# A series of minibinder variants against YebE

The target was the inner membrane protein YebE from Enterobacterales.

Target sequence: MRETHQDEPAFGQLQTPLDQRAERLVTALVFAAKSDGHIDDREHTAIEQNIHQAGYGAQAEALIQQAMNRPLDPQWLAADVKNEEEALELYFLSCAAIDVDHFMERSYLSALGDALKIPQDVRDGIQRDIAAEKAA

Starting binder sequence: SAEEERVRRSYKMYLRQFARIVKKFMEDFREFIRLLSEVNSGKLGGEEYRRAKERDAELFGEILRLLEQYLPAFKKASEDFFALRRMNQ

Modelled complex:
């Protein structure tokens, strides 16, 4: 009999099937940061060079570096989504994390919604609801 | 109906909390990325970096716990929301 310890539920403590969901969600958050242009080529290089020196946990370091090194690819992000609930979770998280002010951000969310197979009227409702709650 | 209105209110309540926590995480995560980019210029001290790392880890843990706590509510609200729309078509 083995009990799971959750003493430090931080970036580096991904140890269960929920950890696989957490990996997907971390990647979505990195993609959100990339989609608004806050990570340029110079910052990308600096992160790669310094994340090792920073002593970041090995799991979190690997996740962030893998996400930073990937093209901004919603098809890839959606590929392991298994059901409608995971699709909605990922889409809600992405809409909450991205400030939709520019063409690139709208294009990314549109492509993500297509890859997740979420109907457009549901996407529109989600985006309106999240915008309302961000303004509050 | 009253049941439909309760489901909608519960959904909006969970969505509000979720949106606030994600927004907080993104603000802190963008700051962490900025601090990392300053390491190459020699501007960042080890203590500032350690504190930023701890804040991001704590907030991400909160996001995971929040998602676990509210995932059934998200699922239920989403299913009821889709079913309501089908009934009205």
């Amino acid at each position: 009999m083995r009990e799971t310890h959750q003493d430090e539920p931080a970036f580096g403590q991904l140890q269960t099937p929920l950890d696989q969901r957490a990996e997907r969600l971390v990647t979505a958050l990195v993609f959100a940061a990339k989609s608004d242009g806050h990570i340029d080529d110079r910052e990308h290089t600096a992160i790669e060079q310094n994340i090792h020196q920073a002593g970041y946990g090995a799991q979190a370091e690997a996740l962030i570096q893998q996400a930073m090194n990937r093209p901004l690819d919603p098809q890839w992000l959606a590929a392991d989504v298994k059901n409608e609930e995971e699709a909605l979770e990922l889409y809600f998280l992405s809409c909450a994390a991205i400030d939709v002010d520019h063409f690139m951000e709208r294009s990314y969310l549109s492509a993500l919604g297509d890859a997740l197979k979420i109907p457009q009227d549901v996407r529109d409702g989600i985006q309106r609801d999240i915008a309302a709650e961000k303004a509050a | 109906s009253a049941e439909e209105e309760r489901v909608r209110r519960s959904y909006k309540m969970y969505l509000r909390q979720f949106a606030r926590i994600v927004k907080k995480f993104m603000e802190d995560f963008r700051e962490f990325i900025r601090l990392l980019s300053e390491v190459n210029s020699g501007k960042l001290g080890g203590e500032e970096y350690r504190r930023a790392k701890e804040r991001d880890a704590e907030l991400f843990g909160e996001i995971l716990r929040l998602l676990e706590q509210y995932l059934p509510a998200f699922k239920k609200a989403s299913e009821d929301f889709f079913a309501l729309r089908r009934m009205n078509q």

Every structure here was modeled rather than measured, so each effect on binding is a prediction too.

## F60I

The F60I variant was predicted to engage the target about as strongly as the starting design, which remained the baseline. On binder helix 2, F60 had rested against target V26 and L29. The smaller isoleucine only grazed target Y56, A60, E61 and I64, suggesting that the ring's packing was dispensable.

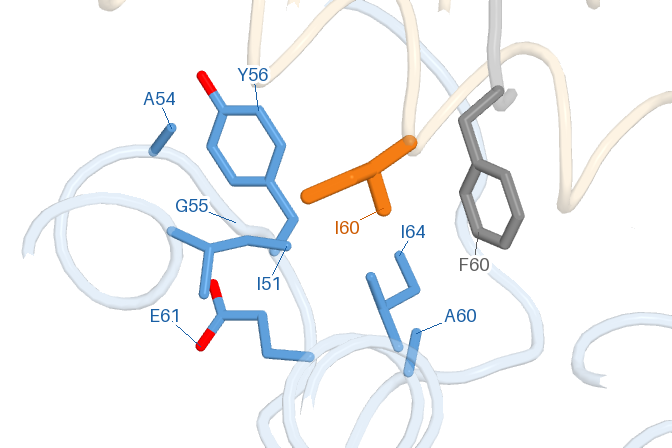
F60I near target Y56, A60, E61 and I64, with the old binder overlaid on the new pose, the old side chain gray, the new one orange and target residues blue. Each close-up shows one of several predicted models, with close polar atoms joined by dashes; the text counts only contacts that most of the models share.

## K23I

With K23I introduced, predicted binding stayed about the same, and the baseline was kept. K23, on binder helix 1, had no consistent partner, whereas isoleucine reached target A96 and K134. The pose shifted, adding a salt bridge from binder R20 to target E133 but separating binder Y11 from target F92. Such gains and losses may have canceled.

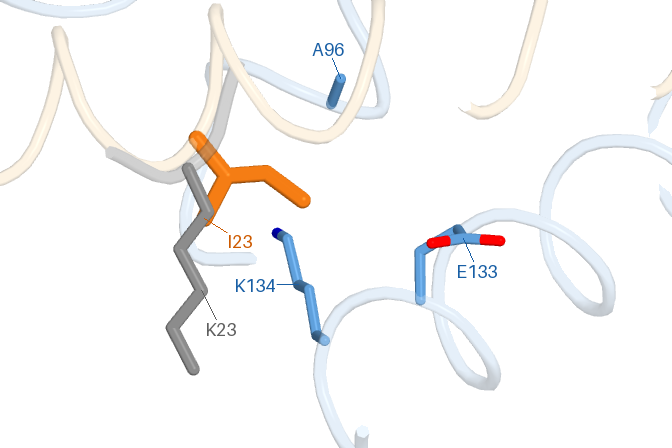
K23I with target A96, E133 and K134.

## R16L and M26R

Edited by R16L and M26R, the binder was predicted to bind less strongly, and the pair was dropped. On helix 1, R16 had formed a salt bridge with target E133, while M26 had nestled among target L29, A32, A33 and A97. The variant could not be placed reliably, so its contacts were unknown. Forcing a charge into that nonpolar patch was a plausible cause, but neither mutation was tested alone.

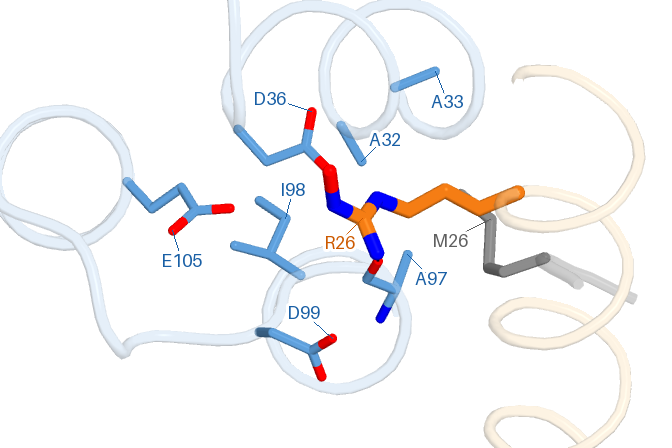
M26R with target A32, A33, D36 and A97.

## L15V and F32V

The computed effect of L15V with F32V was neutral, leaving the baseline unchanged. Both sites lay on helix 1. At position 15, valine stayed against target D129 and exchanged I130 for F92, while V32 met target Y56 just as phenylalanine had. Smaller nonpolar side chains apparently sufficed in this pose.

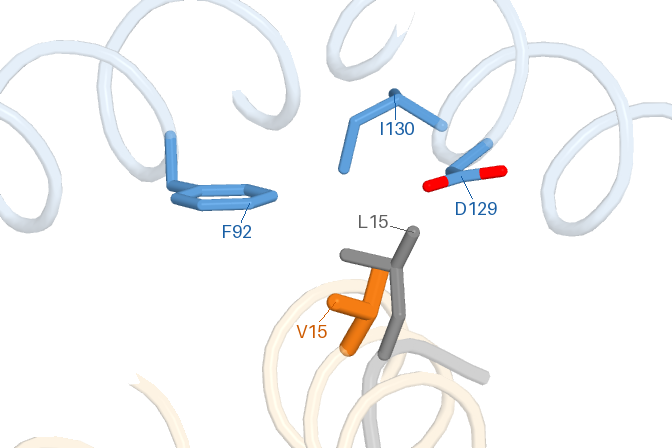
L15V with target F92, D129 and I130.

## R65I

Once R65I was made, the modeled grip was about as tight as the baseline's, and the mutation was not kept. Neither side chain at this helix 2 position made lasting contact with the target. Elsewhere, binder Y49 gained a hydrogen bond to the backbone of target Q53, and binder L15 lost target I130.

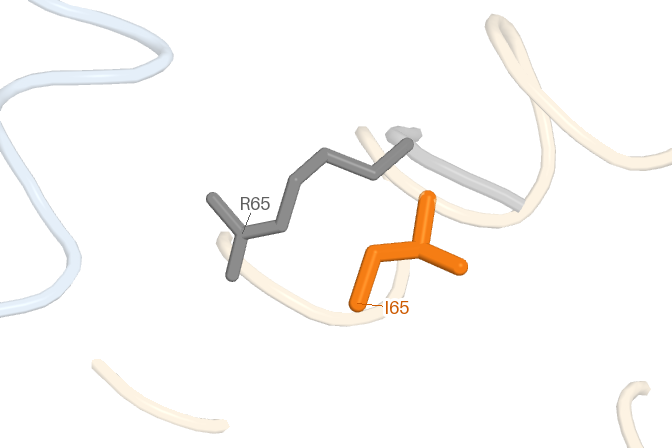
R65I, with the old binder overlaid on the new pose and no target residue near enough to draw.

## D56M

Relative to the baseline, D56M made a far better predicted binder, and it became the new baseline. On helix 2, the aspartate had only brushed target Y56. Methionine lay against target E61, where a flexible, uncharged chain probably suited the glutamate better than another negative charge would.

The pose also moved. Binder Y11 switched from target F92 to D129, binder I33 reached target M68, and binder R30 lost its salt bridge to target D36. The benefit may therefore have extended beyond the mutated site.

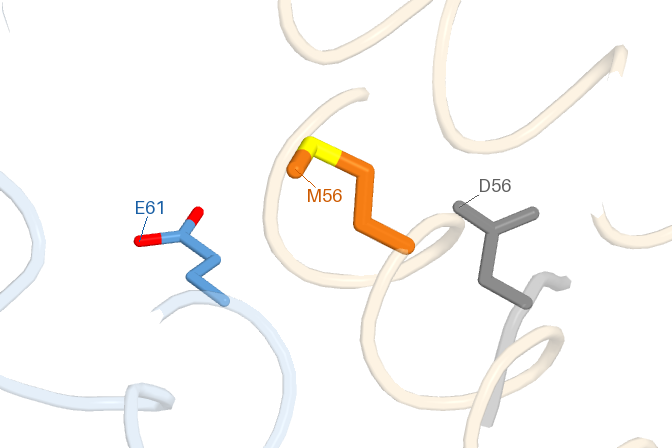
D56M beside target E61, with the old binder overlaid on the new pose.

## L15Y and R30Q

The variant carrying L15Y and R30Q was predicted to engage the target far less strongly than the baseline and was discarded. On helix 1, L15 had fitted among target F92, D129, I130 and E133, but tyrosine retained only F92. Q30 kept arginine's contact with target H38 and hydrogen-bonded to it.

The binder shifted, and its Y11 lost a hydrogen bond to target D129. The bulky tyrosine at position 15 may have pushed this end of the helix out of place, although R30Q could have contributed.

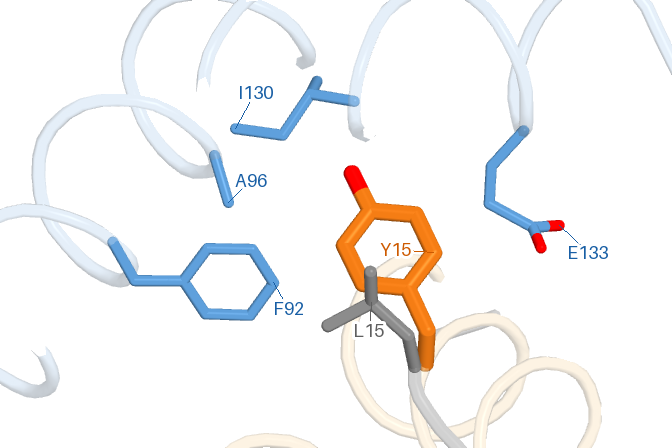
L15Y with target F92, A96, I130 and E133, the old binder overlaid on the new pose.

## F74V

When F74V was introduced, predicted binding weakened, so phenylalanine stayed. From helix 2, its ring had spanned target L88, E89 and F92, whereas valine reached only E89. Binder Y70 also lost its hydrogen bond to target E89. Uncovering two hydrophobic residues likely cost more than the contacts gained elsewhere returned.

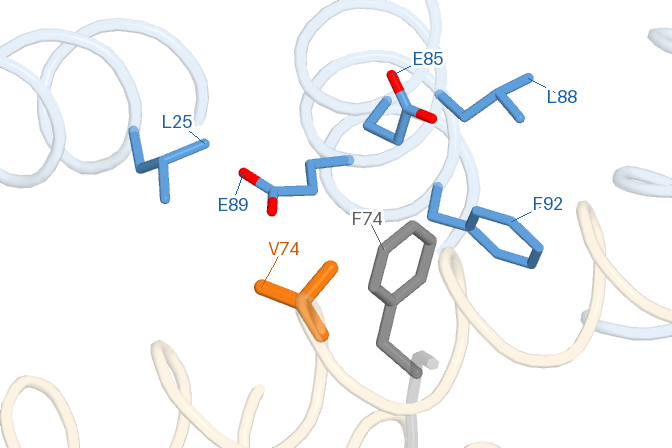
F74V with target L88, E89 and F92.

## L36F and K53N

With L36F and K53N, the binder was expected to bind about as strongly, and the baseline stood. On helix 1, L36 had touched target I47 and E61, while phenylalanine spread across target A46, I47, N50 and I51. On helix 2, asparagine gave up lysine's salt bridge to target E61. Broader packing may have offset the lost charge pair.

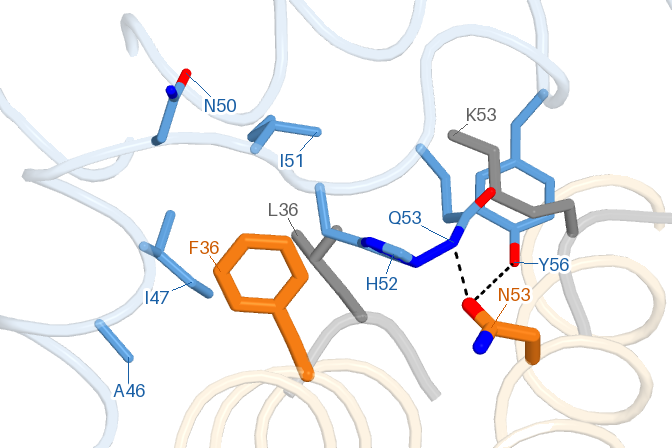
L36F and K53N with target A46, I47, N50 and I51.

## I63L

I63L was computed to be neutral for binding and was not carried forward. Neither isomer at this helix 2 position touched the target consistently, so moving the side chain's branch point presumably changed little at the interface.

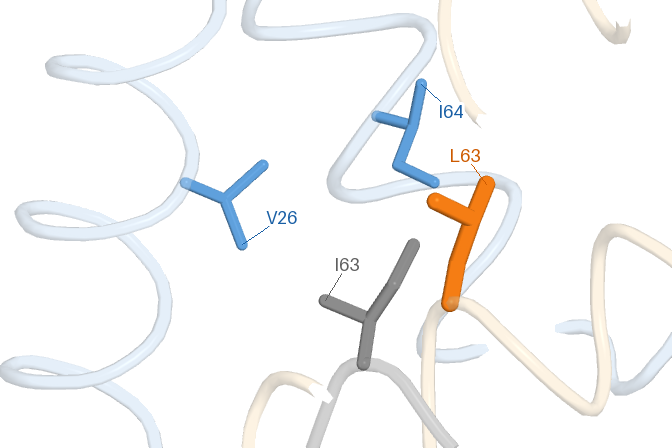
I63L with target V26 and I64.

## R16Q and F60H

After R16Q and F60H, the binder was predicted to hold the target about as tightly as the baseline, which was retained. Q16 lost arginine's salt bridge to target E133, and the more polar H60 kept target A60 but lost I64. New salt bridges, from binder K12 to target E133 and binder R30 to target D36, may have compensated. Tolerating the loss of R16 also hinted that M26R had been the costlier half of the earlier pair.

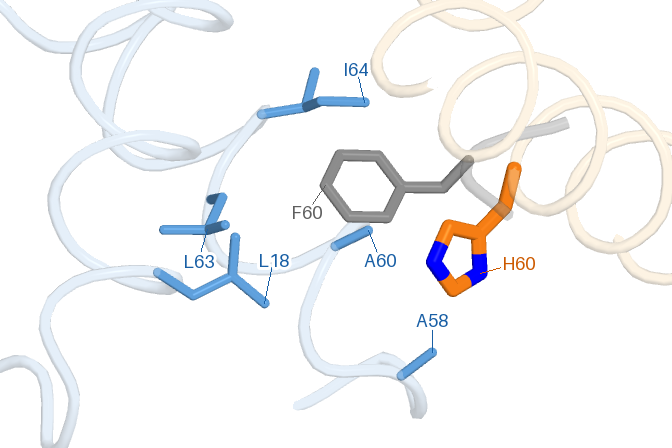
F60H with target L18, A60, L63 and I64.

## A19I

Compared with the baseline, A19I gave a better predicted binder, and it joined D56M in the new baseline. On helix 1, alanine had scarcely reached target K134. Isoleucine settled against target I130 and E133, probably filling space that a methyl group left open. That seemed to outweigh the packing lost between binder R16 and target E133 and between binder Y70 and target L25.

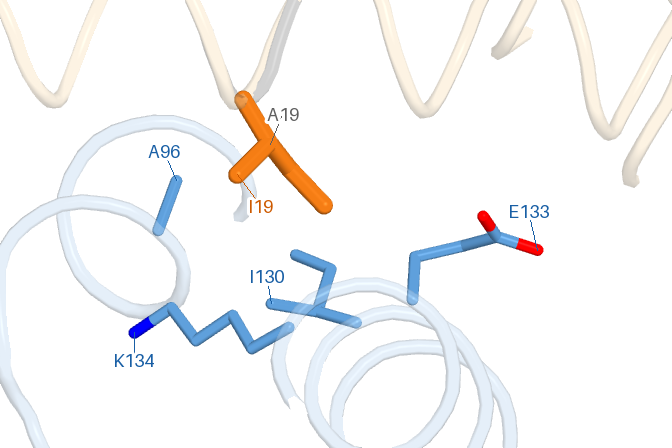
A19I with target A96, I130, E133 and K134.

## F29L

In the model, the F29L variant engaged the target about as strongly as the baseline, and it was set aside. On helix 1, phenylalanine had contacted target V30, A33, I39 and I64. Leucine kept V30 and I64 and added the target's own L29, apparently preserving enough nonpolar packing without a ring.

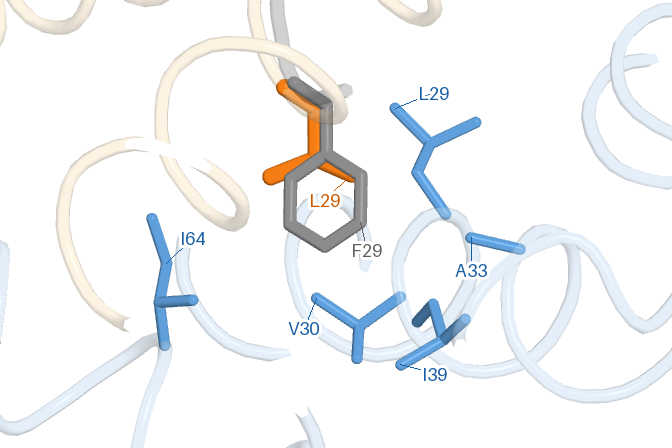
Binder F29L with target L29, V30, A33, I39 and I64.

## R30Y and F32Y

Introducing R30Y and F32Y on helix 1 left predicted binding about the same, and neither was kept. Like arginine, Y30 hydrogen-bonded to target H38, and it also touched target A33. Y32 retained target I64 but lost E61. A positive charge at position 30 thus appeared optional.

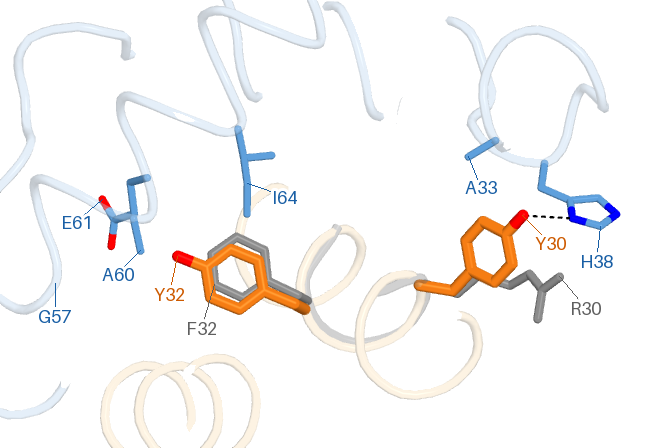
R30Y and F32Y with target A33, H38, E61 and I64.

## F74V on the A19I baseline

Edited by F74V, this baseline was also predicted to bind less strongly, and F74 was retained. Valine again held target E89 while losing L88 and F92. Binder Y11 picked up target F92, and binder Y70 reached target L25 and L29, but these contacts did not appear to replace the ring.

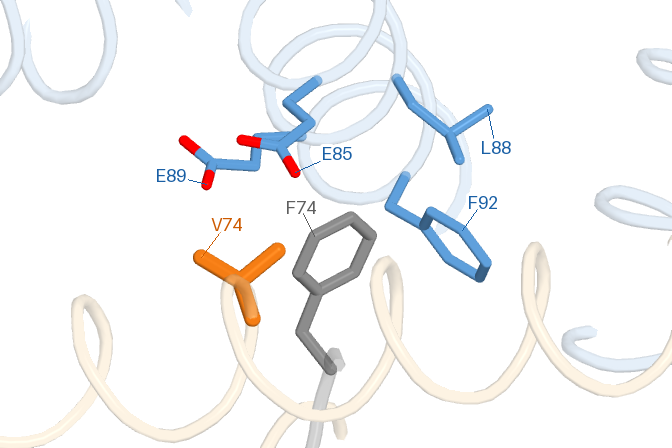
F74V with target E85, L88, E89 and F92.

## F18I

The predicted effect of F18I was neutral, so the baseline held. On helix 1, F18 had covered target F92, L93 and A96, whereas isoleucine merely skimmed A96. Binder R16 and I19 gained packing on target E133 and K134, respectively, but the contacts did not clearly explain why this ring was expendable.

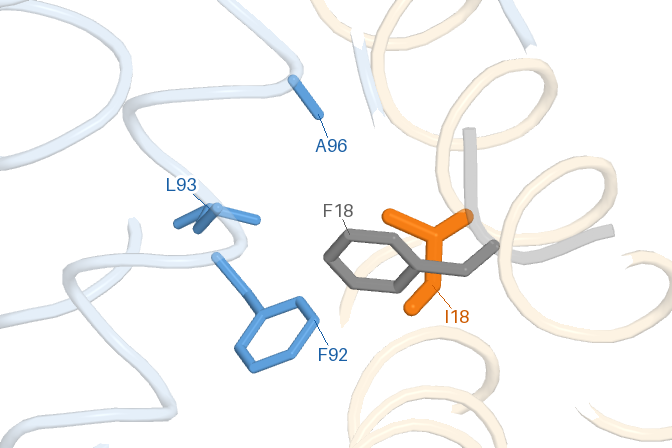
F18I with target F92, L93 and A96.

## F25A and F29L

Once F25A and F29L were made, the binder was predicted to grip more tightly, and both entered the baseline. On helix 1, alanine at position 25 nearly lost contact with target L29. The leucine at binder position 29 touched that residue and kept target V30 and I64, giving up A33 and I39.

Elsewhere, binder I19 and K23 reached target K134 and binder F60 reached target V26, while binder I33 and L36 left target I47. Removing two neighboring rings may have let the helices seat better. F29L alone had been neutral, which pointed to F25A or to the combination.

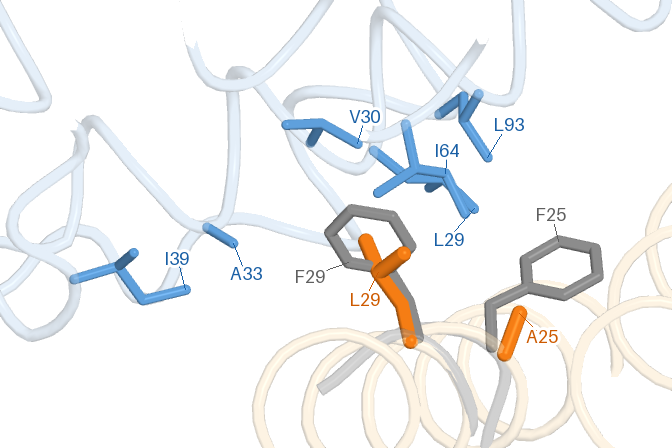
Binder F25A and F29L with target L29, V30, A33, I39 and I64.

## N40E and F74V

Relative to the baseline, N40E with F74V made a roughly equivalent predicted binder and was not adopted. On helix 1, N40 had leaned on target I47, whereas glutamate hydrogen-bonded to target H44 and Q65. V74 lost target L88 but this time kept F92 as well as E89. Either the new hydrogen bonds or the retained packing might have softened the earlier cost of valine.

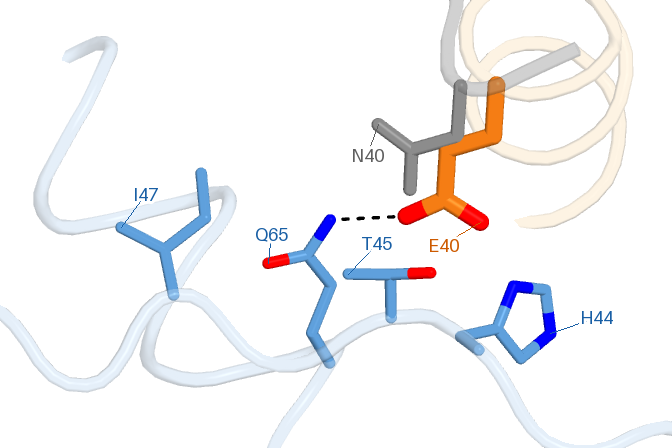
N40E with target H44, T45, I47 and Q65.

## F60V

The F60V variant was computed to engage the target about as strongly as the baseline, which stayed in place. F60 had contacted target L18, V26, A60, L63 and I64, while valine met only A60 and E61. Binder L67 gained target V26 and L29, perhaps covering for the ring. As with isoleucine and histidine here, reduced contact brought no clear penalty.

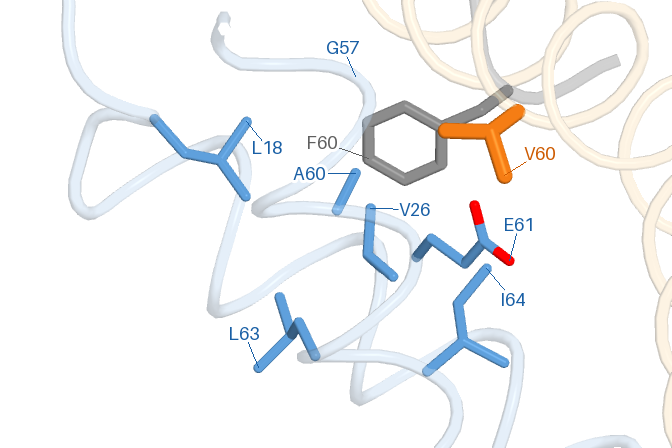
F60V with target L18, V26, A60, E61, L63 and I64.

## The final design

The best design overall carried A19I, F25A, F29L and D56M. It was predicted to bind far better than the starting design, and its interface was modeled with confidence.

Final binder sequence: SAEEERVRRSYKMYLRQFIRIVKKAMEDLREFIRLLSEVNSGKLGGEEYRRAKERMAELFGEILRLLEQYLPAFKKASEDFFALRRMNQ

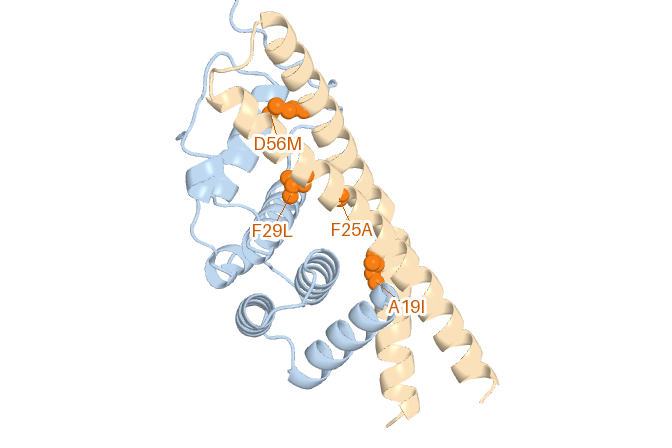
The final complex, with the target pale blue, the binder pale orange and the side chains changed from the start shown as orange spheres.

## What the predictions favored against YebE

The predictions favored uncharged side chains long enough to reach the target at two binder positions: methionine at 56 against target E61, and isoleucine at 19 against target I130, E133 and K134. Opposite target L29 and V30 they favored less bulk, with alanine at binder position 25 paired with leucine at 29.

They also favored keeping binder F74 across target L88, E89 and F92, an aliphatic residue at binder position 15 near target F92 and D129, and binder M26 in the nonpolar patch around target A32, A33 and A97. Salt bridges from binder R16, R30 and K53 accompanied this packing, but each residue was replaced in a paired variant without clear loss. Binder positions 18, 32 and 60 tolerated smaller side chains.

The changes to avoid, by these predictions, were aspartate at binder position 56, valine at 74 on its own, and probably tyrosine at 15 and arginine at 26, although those last two were only tested alongside another mutation.